A nanobody against the acidic surface of CutA

The surface this nanobody covers on the bacterial divalent-cation tolerance protein CutA is built mainly from two helical stretches rich in glutamate and aspartate, with neighboring loops that offer threonines and a proline. Every structure and every change in binding described here comes from computation, and none from measurement.

Target sequence: MAKGHGEILILTTIAHTETATDFIKGLVEKRLAACVTRLPGAHSLYHWESNELTDDPELVLLIKSHHSRLAEIEKYFEDEHPYTVPELLVFDIDHIGDAYRGWLMKEIGL

Starting nanobody: DVQLVESGGGLVQPGGSLRLSCAASESIELVGKVAWYRQGPGEQRELVAVILSWGSTDYADSVKGRFTISRDNAKNMVYLLMSNLRPEDTAVYYCNRRWSGPWGQGTQVTVSS

Predicted starting complex, target first:
Amino acid sequence: MAKGHGEILILTTIAHTETATDFIKGLVEKRLAACVTRLPGAHSLYHWESNELTDDPELVLLIKSHHSRLAEIEKYFEDEHPYTVPELLVFDIDHIGDAYRGWLMKEIGL
Amino acid sequence: DVQLVESGGGLVQPGGSLRLSCAASESIELVGKVAWYRQGPGEQRELVAVILSWGSTDYADSVKGRFTISRDNAKNMVYLLMSNLRPEDTAVYYCNRRWSGPWGQGTQVTVSS
């Protein structure tokens, strides 16, 4: 695994509204992410407010970036993610294709 | 983080309208998302509406079609226009950028015949 160059995949969820479009656009425009893939058709089941079981339709967002942008991405979530308690899960990329890595690093200015 | 100041609350009859205002407590440009929350008697604070820096919006199901969140960048203000108000809209309303705070004192909206 000595690819250890800090490429990351971030998972979050977001309501399928105009806020998702703006949130995604900002990530790419600010060069915080090279790419954001949106996956429709998801439903999240959870307890909200301890009162009831909630079943919400959502987009799953896959954000491709690098650890060097993570602090800025965390601030971006605080500033722009429409949820009160946004999901921000960071996964290290163990292996990445050479051409895709080159493109990813270029797009985030690294 | 910056504390926001809410205003514009009051007593209104069912079916009435009210516009709430949200401003920074300092001479700081109000950038990024802003959300309105409300807390009714004996209830937890809940999200009502959110507006992003680019202008897109989202609303709680209970207020869709009746409430409109907007921003005026020239005045550095965010507004919540509440129409067709009902007794269940009675709450203290807060605007904020982040759940963790800081929270203002809020503005009371009371809908009563």

Residues are numbered sequentially along each chain, with no antibody scheme. In the starting model, the binder's CDR2 lies across target residues Thr19, Asp22, Glu80 and Pro82. Lys33 of CDR1 hydrogen bonds to the target backbone, framework Tyr37 bonds to target Thr84, and Arg97 of CDR3 pairs with target Asp79. Each variant carries substitutions in the binder and is compared with its parent, the best design so far.

What happens with Leu52Phe + Trp54Arg?

Prediction: The variant is a poorer predicted binder. In the parent's CDR2, Leu52 rests on target Thr19 and Pro82, and Trp54 spreads over target Asp22, Gly26, Tyr76 and Glu80. Arginine might seem suited to these acids, but the variant has no reliable pose, and its effect cannot be separated from that of the bulkier phenylalanine.

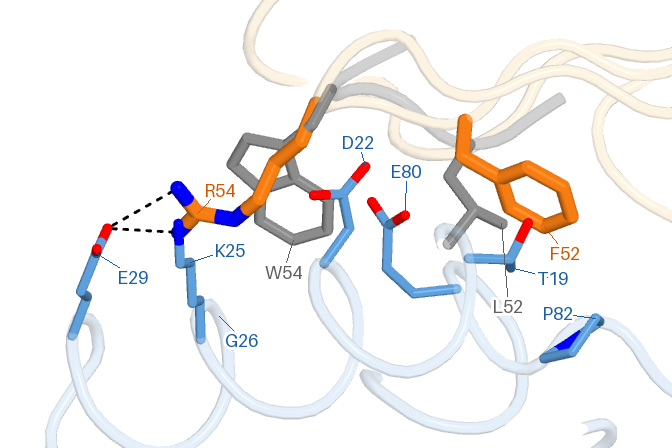
Leu52Phe + Trp54Arg near target Thr19, Asp22, Glu80 and Pro82, with old side chains gray, new ones orange and target residues blue. Throughout, dashed lines are the polar contacts of just the one model drawn; the discussion ignores those that don't recur across predictions.

How does Trp54Leu + Ser56Thr fare?

Prediction: This too is a poorer predicted binder, and its placement is uncertain. The parent's Ser56 fits against target Glu18, Thr19 and Asp22, hydrogen bonding to Asp22 and the Glu18 backbone. Threonine keeps the hydroxyl but adds a methyl that may crowd this spot, though replacing the tryptophan ring with leucine could also be responsible.

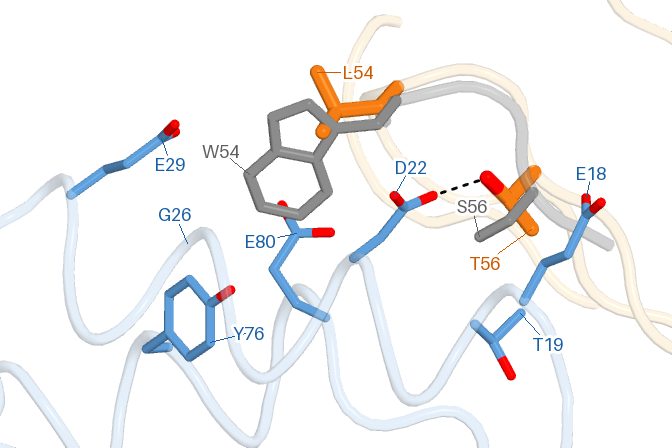
Trp54Leu + Ser56Thr beside target Glu18, Thr19, Asp22 and Glu80.

What would you expect from Val50Thr + Leu52Tyr?

Prediction: A poorer predicted binder results. Both original side chains lie against target Pro82, whose ring suits nonpolar neighbors. Each substitution brings a hydroxyl to that patch, and tyrosine adds bulk, a plausible mismatch that the uncertain model cannot confirm.

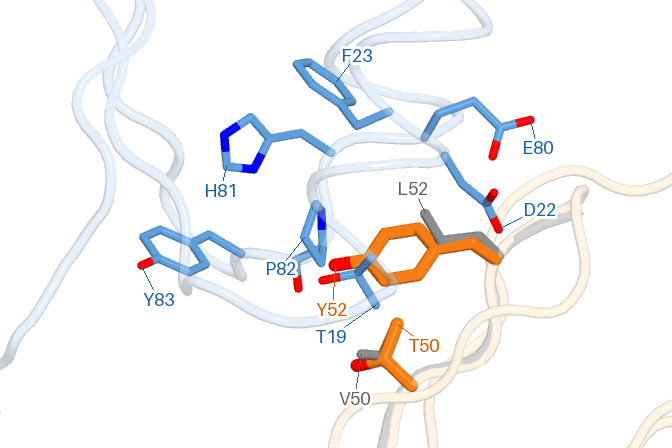
Val50Thr + Leu52Tyr laid onto the parent's pose, near target Thr19, Phe23 and Pro82.

What does Trp54Ala do?

Prediction: It makes a far better predicted binder, which becomes the parent. Tryptophan touches target Asp22, Gly26, Tyr76 and Glu80, while alanine keeps only the contact with Asp22. Perhaps a large side chain here prevents CDR2 from settling against the helices, which would also fit the earlier variants carrying arginine and leucine. A residue can touch a great deal of the target without helping.

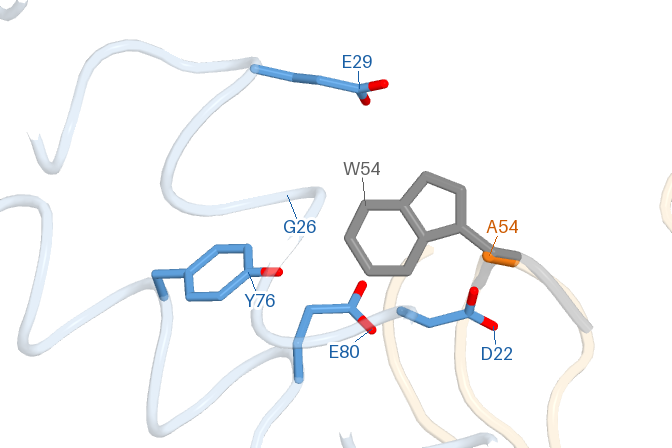
Trp54Ala with target Asp22, Gly26, Tyr76 and Glu80.

Where does Gly32Asn + Lys33His + Thr57Arg take us?

Prediction: The design is a far poorer predicted binder, with no dependable pose. Binder Gly32 and Thr57 only graze the target, but Lys33 runs along target Asp79, Glu80 and His81 and bonds to the backbone there. Histidine is shorter and mostly neutral, so it may fail to replace lysine, although all three substitutions remain suspects.

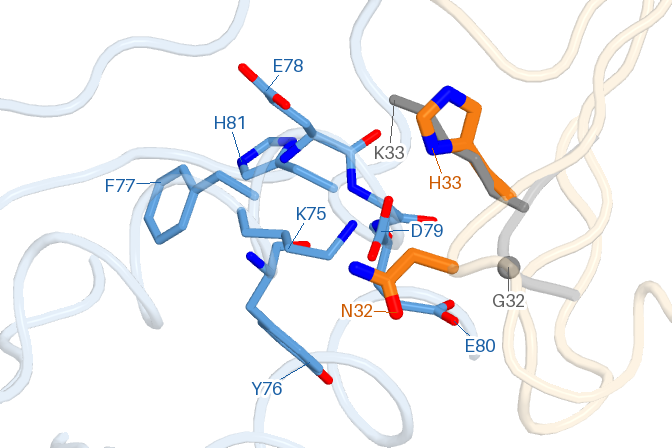
Gly32Asn + Lys33His overlaid on the parent's pose, beside target Asp79, Glu80 and His81.

And if we make Ser53Arg + Ser56Asn?

Prediction: We get a much poorer predicted binder. Each serine uses both backbone and side chain to hydrogen bond to a target acid, Ser53 to Glu80 and Ser56 to Asp22. The new contacts are unresolved, but longer side chains probably disrupt this close approach, even when one brings a complementary charge.

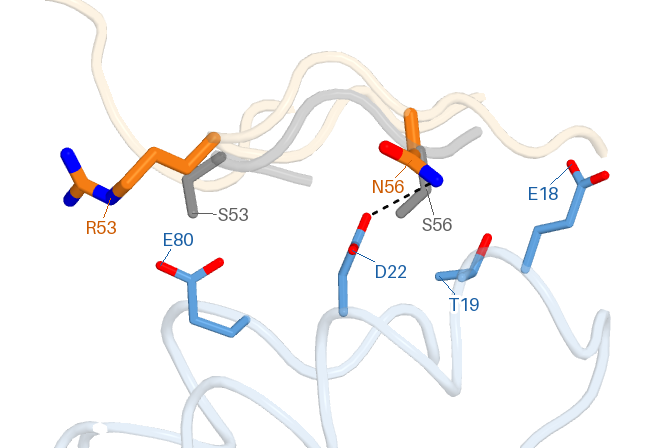
Ser53Arg + Ser56Asn near target Glu18, Thr19, Asp22 and Glu80.

How about Val50Ile + Ser56Asp + Asp58Asn?

Prediction: This is a far poorer predicted binder, and it cannot be placed with confidence. In the parent, Val50 meets target Pro82, and Asp58 brushes target Ala15, Thr17 and Thr19. Ser56Asp would put a negative charge where serine bonds to target Asp22, so repulsion is a reasonable guess, though it is not tested alone.

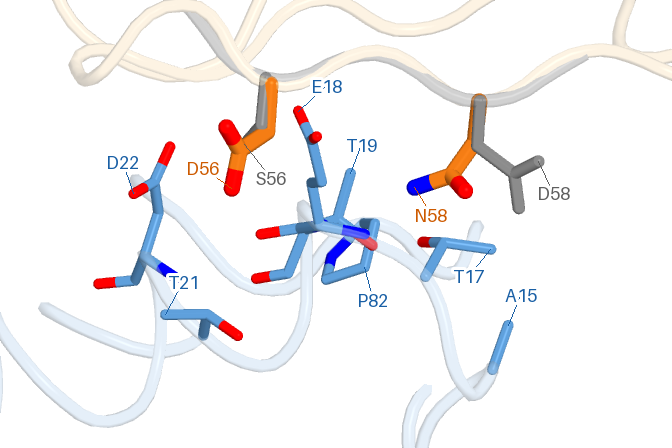
Ser56Asp + Asp58Asn superimposed on the parent's pose, with target Thr17, Glu18, Thr19 and Asp22.

What follows from Gly32Asn + Lys33Arg + Ser53Asp?

Prediction: The trio gives a much poorer predicted binder with no clear pose. Aspartate would face target Glu80, the acid that Ser53 bonds to. Arginine preserves the charge of Lys33, but its broad tip may not fit the backbone at target His81, and asparagine may restrict the loop where glycine allows it to bend.

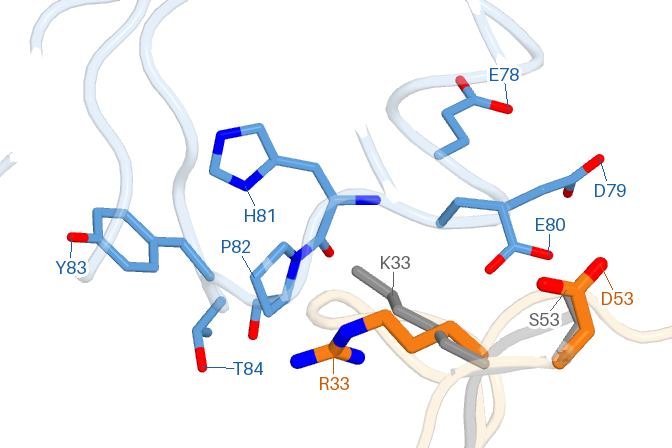
Lys33Arg + Ser53Asp laid onto the parent's pose, along target Asp79, Glu80 and His81.

What is your guess for Val50Ile + Leu52Phe + Asp58Asn?

Prediction: It is a far poorer predicted binder. The side chains facing target Pro82 and Thr19 stay nonpolar but grow, while the lightly engaged Asp58 loses its charge. No trustworthy pose emerges, so we can only infer that the nonpolar patch may have little spare room.

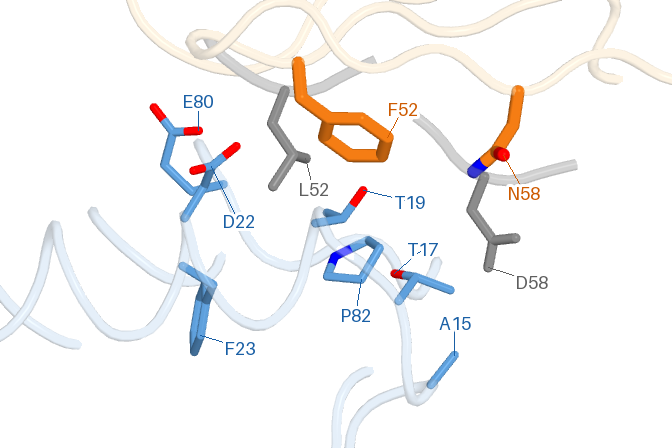
Leu52Phe + Asp58Asn near target Thr17, Thr19 and Pro82.

How does the design respond to Ser53Gly + Ser56Asp?

Prediction: It becomes a much poorer predicted binder, without a settled pose. Glycine removes the hydroxyl that bonds to target Glu80, and aspartate would again sit beside target Glu18 and Asp22. A missing hydrogen bond, charge repulsion or both could account for the result.

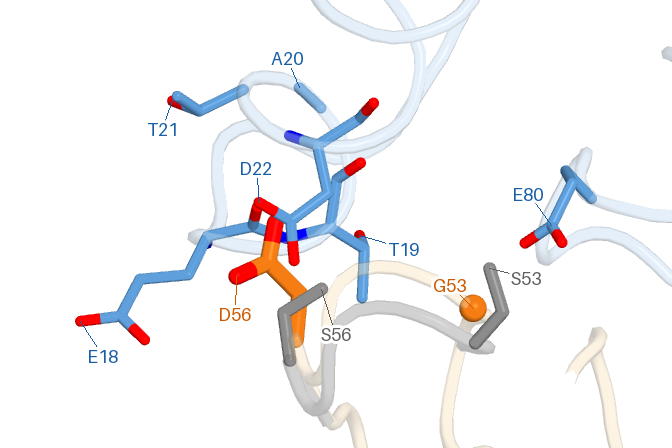
Ser53Gly + Ser56Asp overlaid on the parent's pose, with target Glu18, Asp22 and Glu80.

What comes of Leu52Phe + Ser53Gly + Gly55Ser?

Prediction: Here is another far poorer predicted binder. The variant enlarges the residue on target Pro82, removes the hydroxyl facing target Glu80, and adds a side chain where Gly55 skims target Asp22. Any of these could unsettle CDR2, and the model is too uncertain to tell them apart.

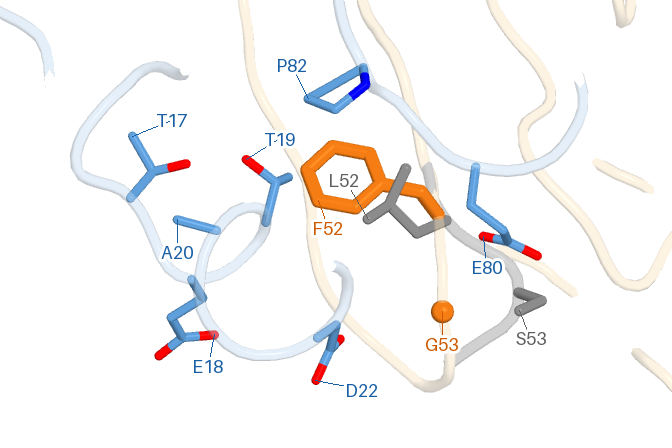
Leu52Phe + Ser53Gly superimposed on the parent's pose, near target Thr19, Glu80 and Pro82.

What should Thr57Ala + Trp99Val do?

Prediction: The pair yields a better predicted binder, and both substitutions are carried forward. Locally little changes: Ala57 grazes target Thr19 as threonine does, and Val99 in CDR3 takes over the contact with target Thr84. Nearby, binder Asp58 gains hydrogen bonds to target Thr17 and Thr19 and presses against the latter, while binder Ser56 gives up its packing and backbone bond with target Asp22. CDR2 seems to shift toward the threonines, but neither substitution can claim the credit alone.

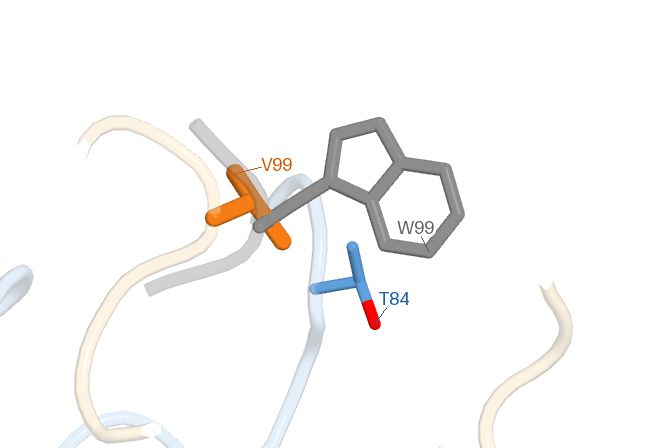
Trp99Val beside target Thr84.

How does Val31Thr + Arg98Asn compare?

Prediction: It is about as good a predicted binder as the parent, which stays. Binder position 31 makes no lasting target contact with either side chain. Arg98 forms salt bridges with target Glu78 and Asp79, whereas asparagine merely brushes Glu78. Arginine also lies near the positive target Lys75, so relief of that repulsion may offset the lost bridges.

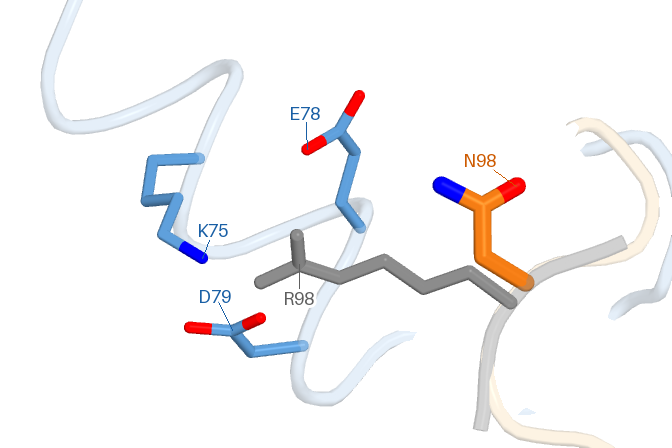
Arg98Asn with target Lys75, Glu78 and Asp79.

And Arg98Asn by itself?

Prediction: Predicted binding is essentially unchanged, and the parent is kept. This time asparagine hydrogen bonds to target Glu78 in place of the salt bridges, and binder Asp1 comes near that same acid. The bridges of Arg98 appear to bring little net benefit, as is common for charge pairs exposed to water.

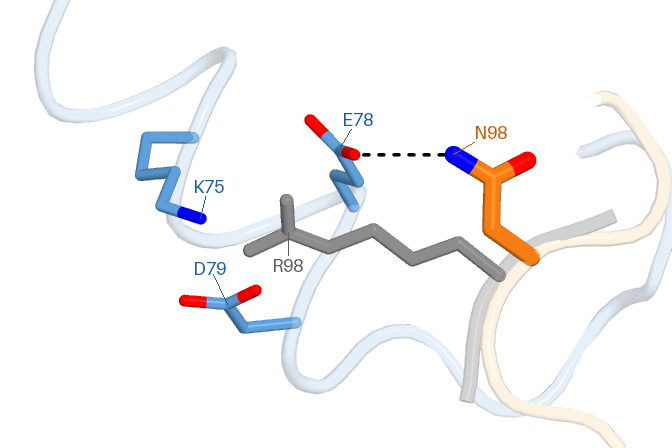
Arg98Asn as a single substitution, near target Lys75, Glu78 and Asp79.

What do you make of Ser53Arg + Ala54Gly + Ser56Gln?

Prediction: The outcome is a far poorer predicted binder with no credible pose. Long side chains replace the serines that bond to target Glu80 and Asp22, and the alanine methyl resting on Asp22 disappears. As with the earlier replacement of both serines, the loop may simply be unable to get close.

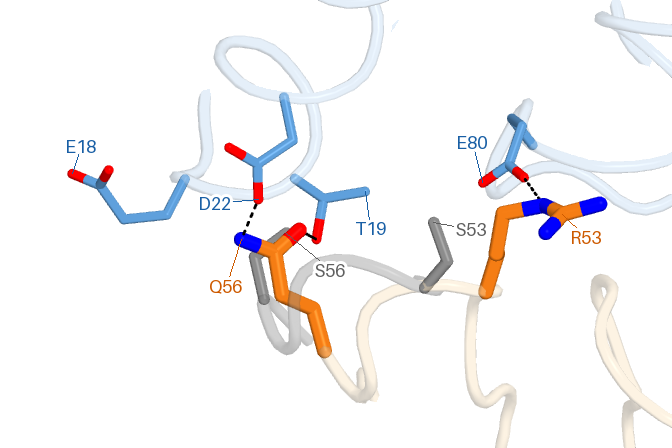
Ser53Arg + Ser56Gln beside target Glu18, Thr19, Asp22 and Glu80.

What happens with Val31Thr + Arg98Asn + Gly101Ser?

Prediction: This combination is a better predicted binder and becomes the parent, with all three substitutions retained. The first two together are neutral on the same parent, which points to Gly101Ser, at least in their company. Asn98 trades the salt bridges for a light touch on target Glu78, and binder positions 31 and 101 have no persistent target contact before or after. The contacts do not explain the gain, although serine might steady CDR3.

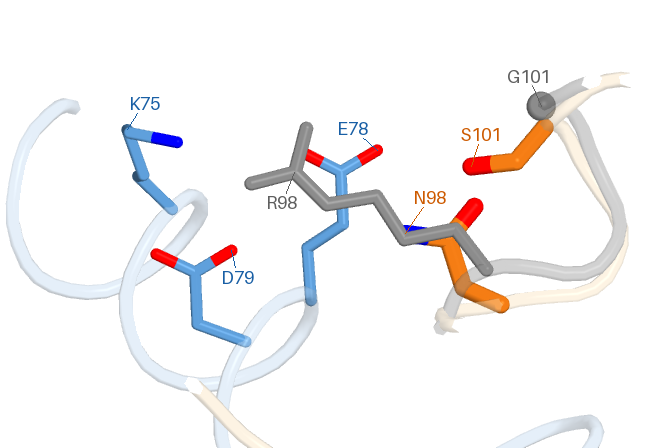
Arg98Asn + Gly101Ser with target Lys75, Glu78 and Asp79.

What is the effect of Gly55Ala?

Prediction: One added methyl makes a far poorer predicted binder, whose position on the target is unclear. Gly55 hardly reaches target Asp22, so a lost contact is an unlikely cause. Glycine can adopt backbone angles that strain other residues, and the CDR2 turn may depend on them.

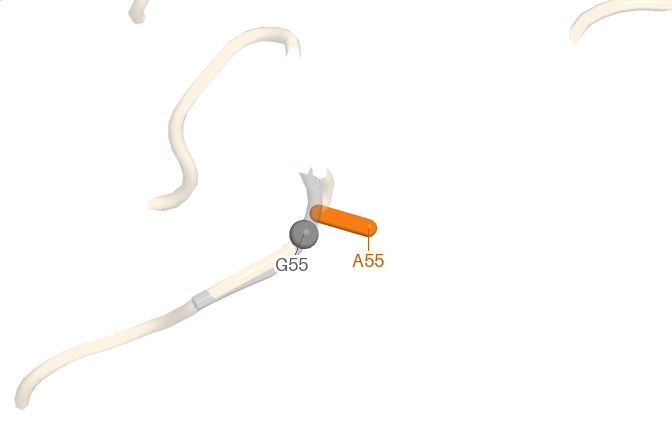
Gly55Ala, with no target residue close enough to be drawn.

How does Gly55Asn fare?

Prediction: It is likewise a much poorer predicted binder. The faint contact with target Asp22 goes, and nothing steady replaces it. Farther away, binder Lys33 loses its bond to the backbone of target Tyr83 and gains one to that of Glu78, while binder Arg97 loses its salt bridge with target Asp79. Asparagine can often stand in for glycine in turns, yet here it seems to shift the wider interface.

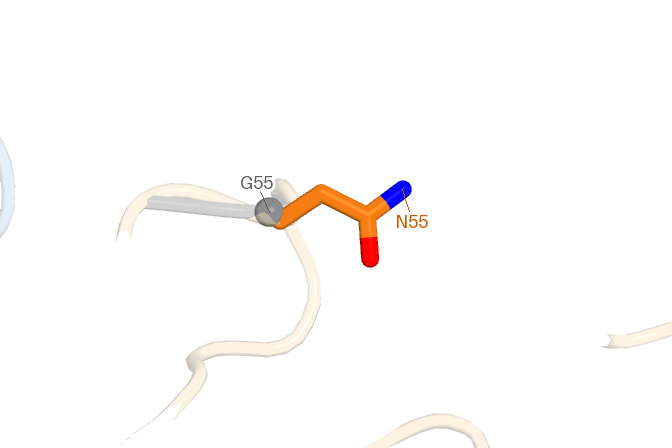
Gly55Asn, with no target residue near enough to appear.

The best design overall carries Val31Thr + Trp54Ala + Thr57Ala + Arg98Asn + Trp99Val + Gly101Ser. It is a far better predicted binder than the starting nanobody, and its interface is modelled with moderate confidence.

Final nanobody: DVQLVESGGGLVQPGGSLRLSCAASESIELTGKVAWYRQGPGEQRELVAVILSAGSADYADSVKGRFTISRDNAKNMVYLLMSNLRPEDTAVYYCNRNVSSPWGQGTQVTVSS

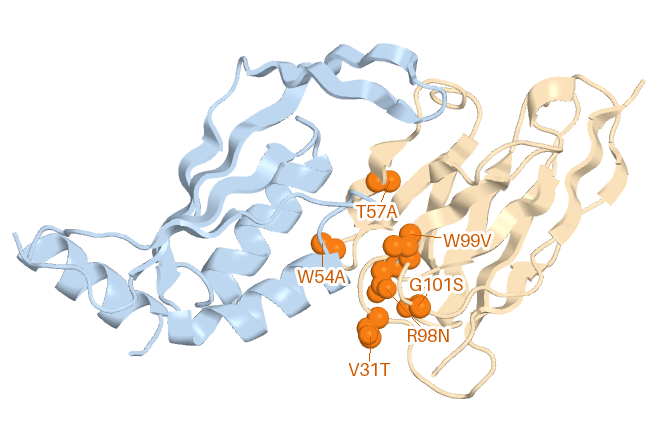
The whole final complex, with the target pale blue, the binder pale orange and side chains that differ from the start as orange spheres.

So what does this surface want from a binder? The predictions favor a compact CDR2: alanine at 54 against target Asp22, glycine at 55, and serines at 53 and 56 offering hydroxyls to target Glu80 and Asp22. Medium-sized nonpolar side chains, Val50 and Leu52, cover target Pro82, and Asp58 hydrogen bonds to target Thr17 and Thr19. Outside that loop, the favored design has Lys33 bonding to the backbone of target Asp79, His81 and Tyr83, Arg97 pairing with target Asp79, and Tyr37 and Val99 meeting target Thr84. Binder Tyr37 and Arg97 are never varied, so their case rests on modelled contacts. Binder position 98 needs no positive charge, and serine at 101 appears to help indirectly.

The predictions disfavor tryptophan at binder position 54 and either tested replacement for Gly55. They also go against variants that replace Lys33, enlarge binder positions 50 and 52, or put acidic or longer side chains at 53 and 56, though that evidence comes only from combined substitutions. Acidic as this surface is, no variant that introduces an arginine improves predicted binding, and the favored CDR2 meets the acids with small, uncharged residues.